The target was PHIKZ041.3.

Target sequence, whose residues carry no prefix below: MNSLAYKTTVVFGKTYRVTGNKAFISILDSRGNICFELNIVEKKACQPCNNFRRYCSGIGIAPGDLIKKILNSIN

Starting antibody Fv, numbered sequentially along the heavy (H:) and light (L:) chains: VH: EVQLLESGGGLVQPGGSLRLSCAASGFTFSKYGTSWVRQAPGKGLEWVSAIYQVTGAIYYADSVKGRFTISRDNSKNTLYLQMNSLRAEDTAVYYCAKFDYDITEKDFWGQGTLVTVSS VL: DIQMTQSPSSLSASVGDRVTITCRASQSVYDFLNWYQQKPGKAPKLLIYAADDLQSGVPSRFSGSGSGTDFTLTISSLQPEDFATYYCQQDFSNPLTFGQGTKVEIK

Structure prediction before any mutation:
Amino acid sequence: MNSLAYKTTVVFGKTYRVTGNKAFISILDSRGNICFELNIVEKKACQPCNNFRRYCSGIGIAPGDLIKKILNSIN
Amino acid sequence: EVQLLESGGGLVQPGGSLRLSCAASGFTFSKYGTSWVRQAPGKGLEWVSAIYQVTGAIYYADSVKGRFTISRDNSKNTLYLQMNSLRAEDTAVYYCAKFDYDITEKDFWGQGTLVTVSS
Amino acid sequence: DIQMTQSPSSLSASVGDRVTITCRASQSVYDFLNWYQQKPGKAPKLLIYAADDLQSGVPSRFSGSGSGTDFTLTISSLQPEDFATYYCQQDFSNPLTFGQGTKVEIK
């Protein structure tokens, strides 16, 4: 149920959907692919997304900095 | 074969200037970020500056802001670091590195060029 | 900025010893943590990425563990070629930052 709830945001002209539940926060691209997923309980990235890392390299932002921008923009 | 070749180091007095060059080959230069990392004698590694090819985004460490300028020339596949107002604490081996956050690509470093700032 | 603190700063060990080096981040870097090996006069060489993934061509005696703020590099049986300085490095947030290094010396 809560894993289907999401908010959308636009960062650097690209749309993101942010979903979450009590154990995980997932960042999805506009196609619904998981770009990055955080295990809040274990404090570990559960699924590194090479496409997300390549995108970050291309635009010149560290993955964590982009994640912060995405999460901040939905609050 | 990926190669990064630094040049332009040398002995310079405090307050002086040097320009470092890094000639790149063996990869598509325009697809990757490139950076300067330095290491003072007997000390650890410090990330100095980076420039990203796609957006042209530029980053500097606080210790060099206002004194150092990173730039590139895509026609020559060359990264530059203009170092002005040099201080003794800038004495280090300066490495050129191809870096990105895509860990499926190999991380490559040059051999380094020594900059000595001394009276 | 995210500060990376390594422990110990140096250690002496014999061939065959198990060596453990720790790295602590001032804030969570999740698993965006790399380990480098550097020998005198050489550029650093990547050993471990994403906290626990071994880079191609690196011997299996090297392993990494941890997430969040606390990370460990382990060499299960130290070899003569492993006497070097080891650095952790976070690639979670700019500026990219390194630990101060751990020098592993022959006893």

All structures and binding outcomes described here were computed, not measured.

The first trial made the substitution H:p.Gly33Asn in CDR-H1, where the glycine had no steady contact with the target. Predicted binding improved. The asparagine formed a hydrogen bond to the backbone of target Ser57, and H:Asp100 gained one to the same serine. A short amide side chain probably helped by reaching a polar group that glycine could not. This design became the parent sequence.

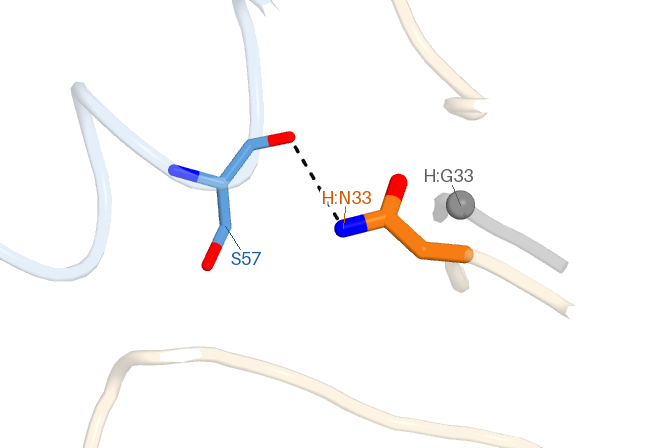
H:p.Gly33Asn beside target Ser57, with the old side chain gray, the new one orange and target residues blue. In every panel, a dashed line is a polar contact in that particular model; some don't hold up in repeat predictions, and the text doesn't count them.

Trial 2 combined L:p.Tyr30Trp + L:p.Asn94Thr. In CDR-L1, L:Tyr30 had rested against Leu38 and Lys43, while in CDR-L3 the backbone of L:Asn94 had hydrogen-bonded to Asp65. The pair reduced predicted binding. Tryptophan extended the packing to Ile40, Lys44 and Ile67, and threonine added a hydrogen bond to Asp65. However, L:Phe32 lost Phe36 and H:Ile103 lost Arg53, so the local gains may have come at the expense of the fit elsewhere.

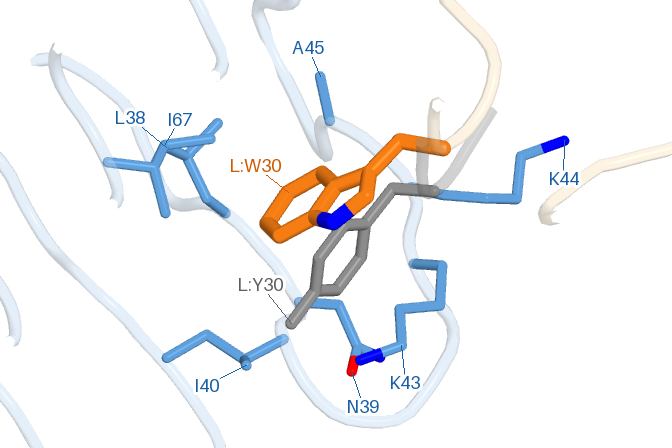
L:p.Tyr30Trp among target Leu38, Ile40, Lys43, Lys44 and Ile67.

Trial 3 tested H:p.Thr104Leu + L:p.Tyr30Trp. The CDR-H3 threonine had only grazed Asn50, and the tyrosine had lain against Leu38 and Lys43. Predicted binding was reduced. Leucine merely brushed Asn50 and Arg54, polar residues with little to offer a hydrophobic side chain. Tryptophan again spread over a wider patch, and hydrogen bonds appeared elsewhere, but L:Phe32 lost Phe36, H:Tyr101 lost Ile61 and L:Asn94 lost Asp65. Either substitution could have been responsible.

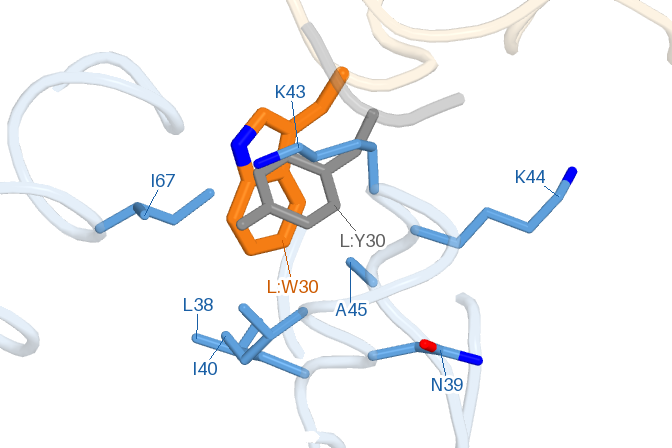
L:p.Tyr30Trp with target Leu38, Ile40, Lys43, Lys44 and Ile67.

In trial 4, H:p.Tyr52Val + L:p.Phe92Thr replaced two aromatic residues. H:Tyr52 in CDR-H2 had covered Gly60, and L:Phe92 in CDR-L3 had both packed against Gly64 and shared a backbone hydrogen bond with it. Predicted binding was reduced here too. Valine still touched Gly60, while threonine traded packing for further hydrogen bonds to the backbone at Gly64 and Asp65. H:Asn33 lost its bond to Ser57. Glycines leave the backbone exposed, and flat rings may cover such surfaces better than small branched side chains do.

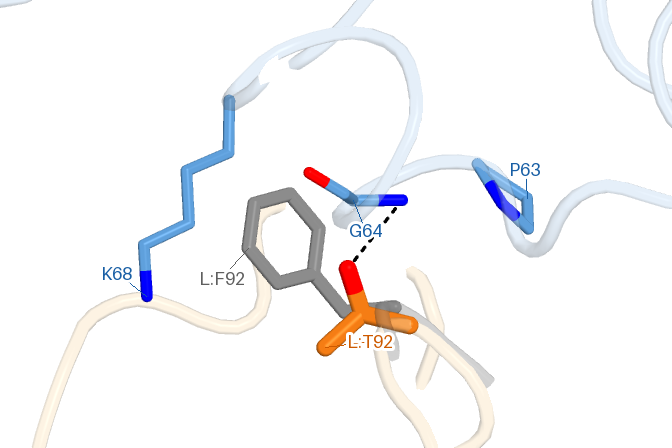
L:p.Phe92Thr near target Pro63, Gly64 and Lys68.

Trial 5 examined L:p.Asn94Thr alone, at the residue whose backbone had bonded to Asp65. The result was a reduction in predicted binding. Threonine kept that bond and added another to Asp65, with no other contacts changing, so the contacts did not explain the outcome. One possibility is that a β-branched residue suited the loop's conformation less well than asparagine.

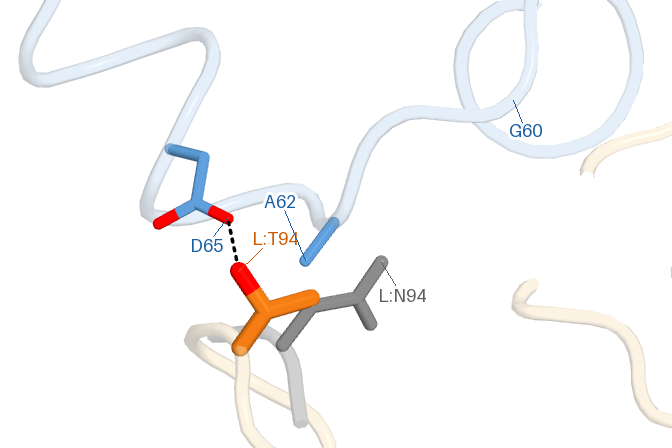
L:p.Asn94Thr near target Gly60, Ala62 and Asp65.

Trial 6 introduced H:p.Glu105Val + L:p.Asn94Thr. The CDR-H3 glutamate had no lasting target contact, and the asparagine had held Asp65 through its backbone. Predicted binding was essentially unchanged. Valine also stayed clear of the target, and threonine again made its extra bond. H:Asp102 and H:Ile103 gained hydrogen bonds to Asn50, while H:Tyr101 lost Ile61. Given trial 5, the valine may have offset the threonine's cost by adjusting CDR-H3. The parent sequence was retained.

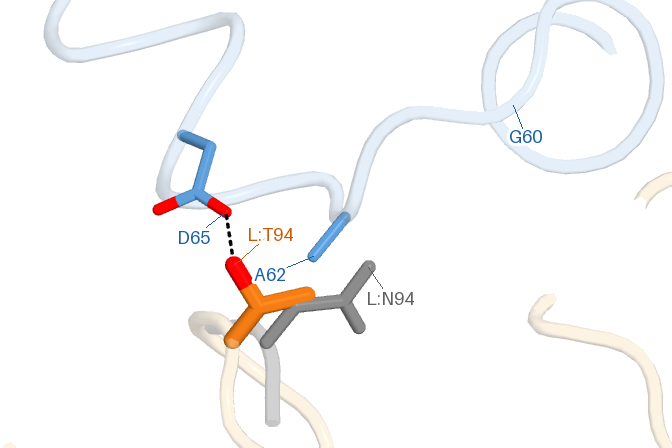
L:p.Asn94Thr with target Gly60, Ala62 and Asp65.

Trial 7 paired H:p.Val54Ile + L:p.Phe92Leu. H:Val54 in CDR-H2 had sat against Gly58, and L:Phe92 against Gly64, to which its backbone was also bonded. Predicted binding was greatly reduced. Both new residues kept those contacts, and L:Asp91 gained a salt bridge to Arg53. Yet L:Ser93 and L:Asn94 both lost their bonds to Asp65, and L:Phe32 lost Ala45. A shift in the light-chain loops could account for this, although the two substitutions were not separated.

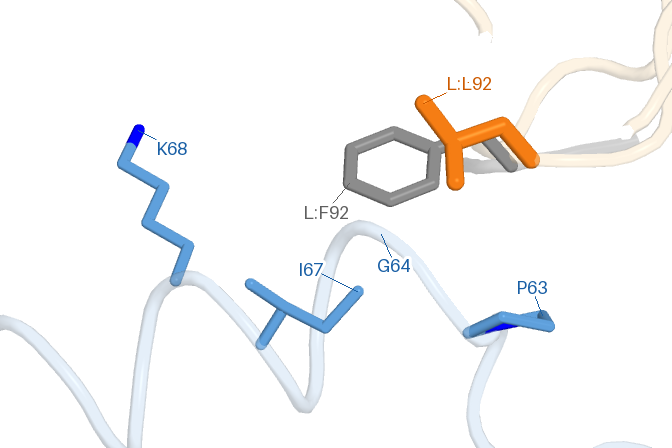
L:p.Phe92Leu beside target Pro63, Gly64, Ile67 and Lys68.

Trial 8 made H:p.Ala57Asn + L:p.Val29Ile. The CDR-H2 alanine had made only glancing contact with Ile59, and the CDR-L1 valine had no regular partner on the target. Together they improved predicted binding. H:Asn57 formed a hydrogen bond to the backbone of Ile59, whereas L:Ile29 remained out of contact. The new bond offered the simplest explanation, but isoleucine might have helped by supporting its loop, and neither was tested alone. Both were carried into the new parent sequence.

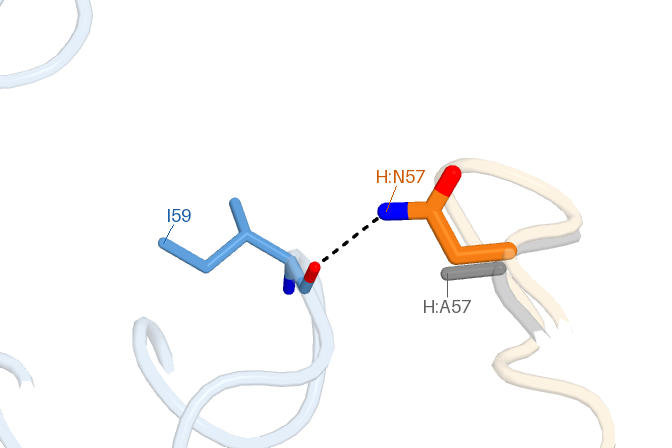
H:p.Ala57Asn beside target Ile59.

Trial 9 applied H:p.Asp100Met + L:p.Tyr30Trp. In this parent sequence, H:Asp100 in CDR-H3 had hydrogen-bonded to Ser57, and L:Tyr30 had packed against Leu38, Lys43 and Lys44. A large reduction in predicted binding followed. Methionine only skimmed Arg54 and Ser57, while tryptophan added Ile40 and Ile67, and H:Tyr101 lost Ile61. Removing a hydrogen-bonding carboxylate near a serine and an arginine plausibly contributed, though its share could not be established.

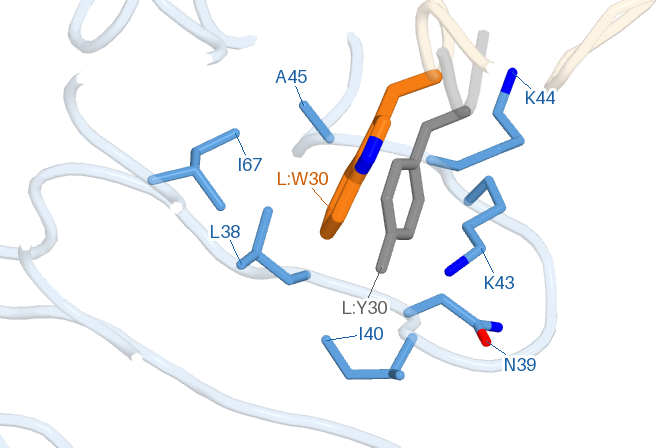
L:p.Tyr30Trp near target Leu38, Ile40, Lys43, Lys44 and Ile67.

Trial 10 tested H:p.Gln53Pro + L:p.Tyr30Trp. The CDR-H2 glutamine had not engaged the target consistently, and the tyrosine had covered Leu38, Lys43 and Lys44. Predicted binding was sharply reduced. Proline made no steady contact either, and tryptophan again reached Ile40 and Ile67, while L:Asp31 lost its bond to the Ala45 backbone and L:Phe32 lost Phe36. Proline restricts the backbone and lacks an amide hydrogen, so it may have strained CDR-H2 while tryptophan disturbed CDR-L1.

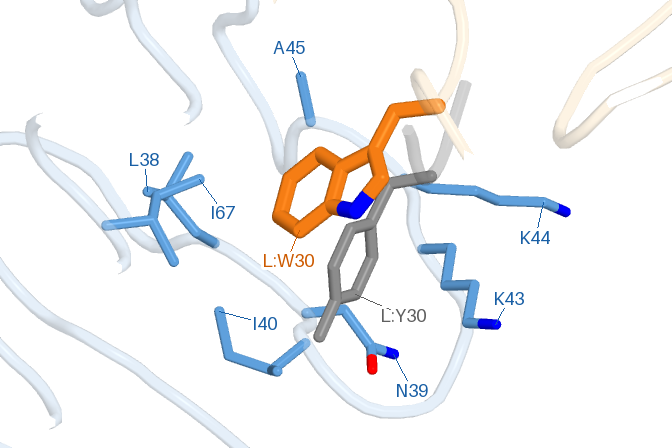
L:p.Tyr30Trp alongside target Leu38, Ile40, Lys43, Lys44 and Ile67.

Trial 11 isolated L:p.Tyr30Trp, replacing the ring that had rested on Leu38, Lys43 and Lys44. On its own, this substitution reduced predicted binding. Tryptophan kept the lysines and reached Ile67 but gave up Leu38. L:Phe32 exchanged Phe36 for Ile67, and heavy-chain packing on Gly58 and Ile61 disappeared, despite some new polar contacts. Every tryptophan variant had lost contacts elsewhere, usually including Phe36, suggesting that the larger ring could be accommodated only by shifting the surrounding interface.

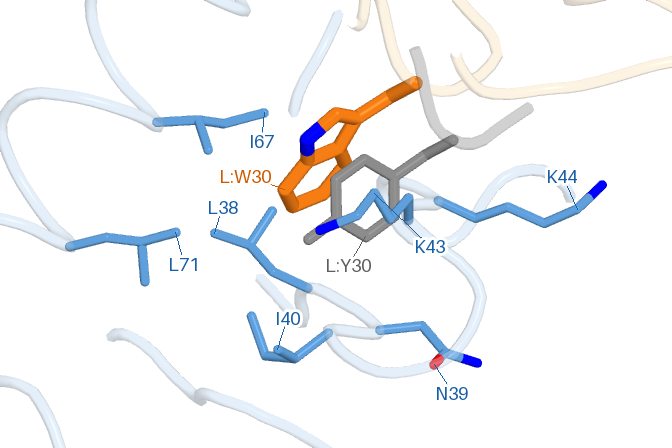
L:p.Tyr30Trp with target Leu38, Lys43, Lys44, Ile67 and Leu71.

Trial 12 made L:p.Phe92Leu alone, where phenylalanine had packed on Gly64 and bonded to its backbone. Predicted binding was strongly reduced. Leucine preserved both interactions, but L:Asp31 and L:Phe32 lost Ala45, and the framework residue L:Ser67 lost Lys43. Hydrophobicity alone was apparently insufficient. The aromatic ring may have helped seat the light chain against the target in a way that neither leucine nor threonine could.

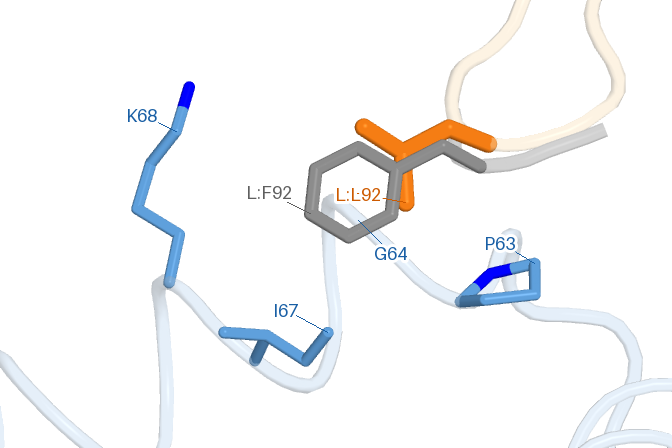
L:p.Phe92Leu near target Pro63, Gly64, Ile67 and Lys68.

Trial 13 placed L:p.Asn94Thr in the current parent sequence, where the asparagine backbone had still bonded to Asp65. Predicted binding was greatly reduced. Threonine again added a bond to Asp65, and L:Gly68 gained one to Lys43. However, H:Asn57 lost Ile59, and L:Asp31 lost Lys44 and Ala45. The penalty exceeded that in trial 5, perhaps because a change in CDR-L3 now also disrupted the bond acquired in trial 8.

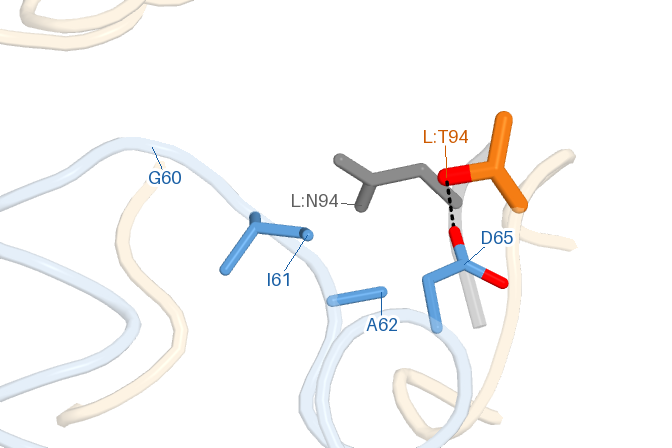
L:p.Asn94Thr beside target Gly60, Ile61, Ala62 and Asp65.

Trial 14 joined L:p.Phe92Leu + L:p.Asn94Thr, at the CDR-L3 residues that had held Gly64 and Asp65, respectively. The combination reduced predicted binding by a wide margin. The local contacts survived, with threonine's usual addition, and L:Asp31 gained a salt bridge to Arg53. Even so, the backbone of Ile59 lost its bond from H:Asn57, and that of Ala45 lost its bond from L:Asp31. Each substitution had been costly alone, and neither appeared to compensate for the other.

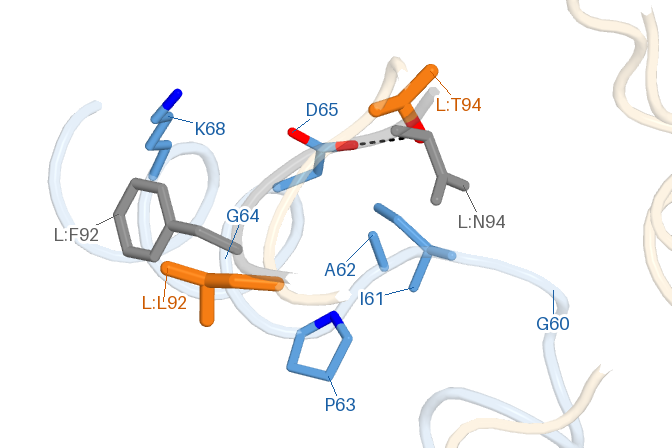
L:p.Phe92Leu + L:p.Asn94Thr along target Gly60 to Asp65 and Lys68.

Trial 15 combined H:p.Ile58Thr + L:p.Phe92Leu. The CDR-H2 isoleucine had no persistent target contact, and the phenylalanine had lain on Gly64, bonded to its backbone. Predicted binding was much reduced. Threonine remained out of contact, while leucine kept Gly64 and also touched Pro63. Some contacts formed elsewhere, but L:Phe32 lost Ala45, L:Ser67 lost Glu42 and L:Ser93 lost Asp65. Since leucine alone had caused a large reduction, it was probably enough to explain this one.

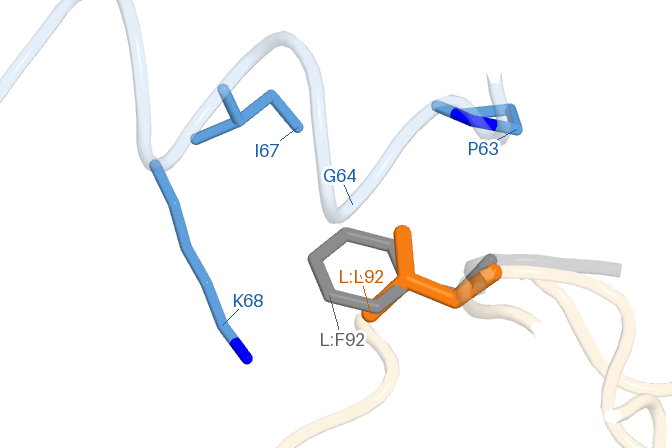
L:p.Phe92Leu with target Pro63, Gly64, Ile67 and Lys68.

Trial 16 made L:p.Leu96Phe in CDR-L3, where leucine had no stable contact with the target. The substitution reduced predicted binding. Phenylalanine reached Ala62, but H:Tyr101 lost its packing on Ile61 and its backbone bond to Ser57, and H:Asn33 no longer bonded to that serine's backbone, although it still reached the residue. The bulkier ring may have crowded H:Tyr101, which already occupied the surface around Ala62.

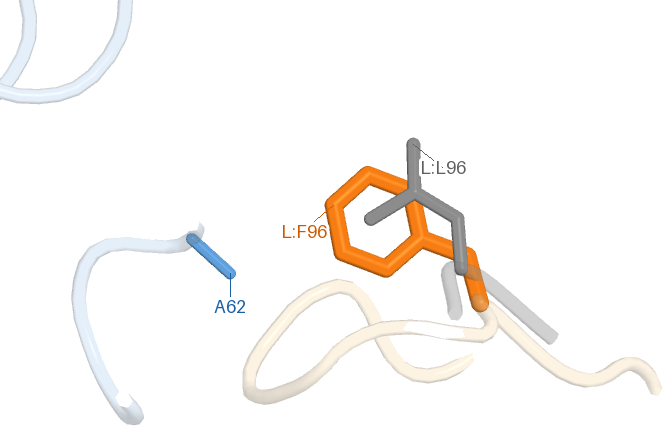
L:p.Leu96Phe beside target Ala62.

The best design overall was the parent sequence from trial 8, carrying H:p.Gly33Asn + H:p.Ala57Asn + L:p.Val29Ile. Its predicted binding was greatly improved over the start, with moderate confidence in the modelled interface.

Final sequence: VH: EVQLLESGGGLVQPGGSLRLSCAASGFTFSKYNTSWVRQAPGKGLEWVSAIYQVTGNIYYADSVKGRFTISRDNSKNTLYLQMNSLRAEDTAVYYCAKFDYDITEKDFWGQGTLVTVSS VL: DIQMTQSPSSLSASVGDRVTITCRASQSIYDFLNWYQQKPGKAPKLLIYAADDLQSGVPSRFSGSGSGTDFTLTISSLQPEDFATYYCQQDFSNPLTFGQGTKVEIK

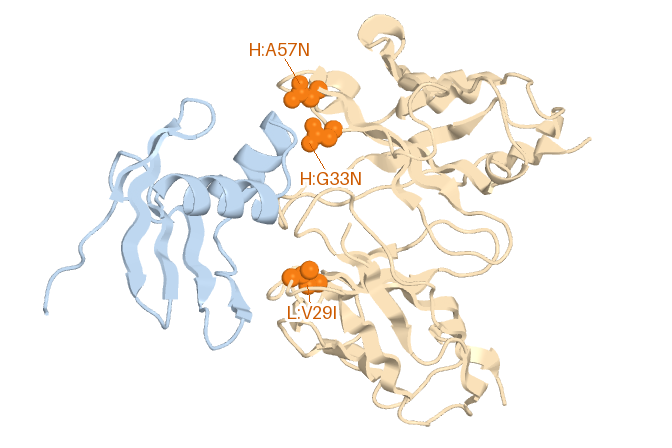
The final complex, with the target pale blue, the binder pale orange and side chains differing from the start as orange spheres.

Against this target, the predictions favored short polar side chains around Ser57 and Ile59: asparagine at H:33 and H:57 to bond with the target backbone, and aspartate at H:100 for the serine. They also favored keeping the aromatic framework of the interface. H:Tyr101 spanned Arg53 to Pro63, H:Tyr52 and L:Phe92 covered Gly60 and Gly64, L:Tyr30 rested on Leu38, Lys43 and Lys44, and L:Phe32 met Phe36, Ala45, Arg53 and Pro63. Among the contacts left untested, H:Asp102 and L:Asp52 paired with Arg54 and Lys44, and L:Ser93 joined L:Asn94 in holding Asp65.

The predictions disfavored extra bulk at L:30 and L:96, loss of the ring at L:92, and threonine at L:94. Methionine at H:100 and proline at H:53 also warranted caution, though each was tested only with another substitution. Overall, added contacts tended to be favored only when the existing ones stayed in place.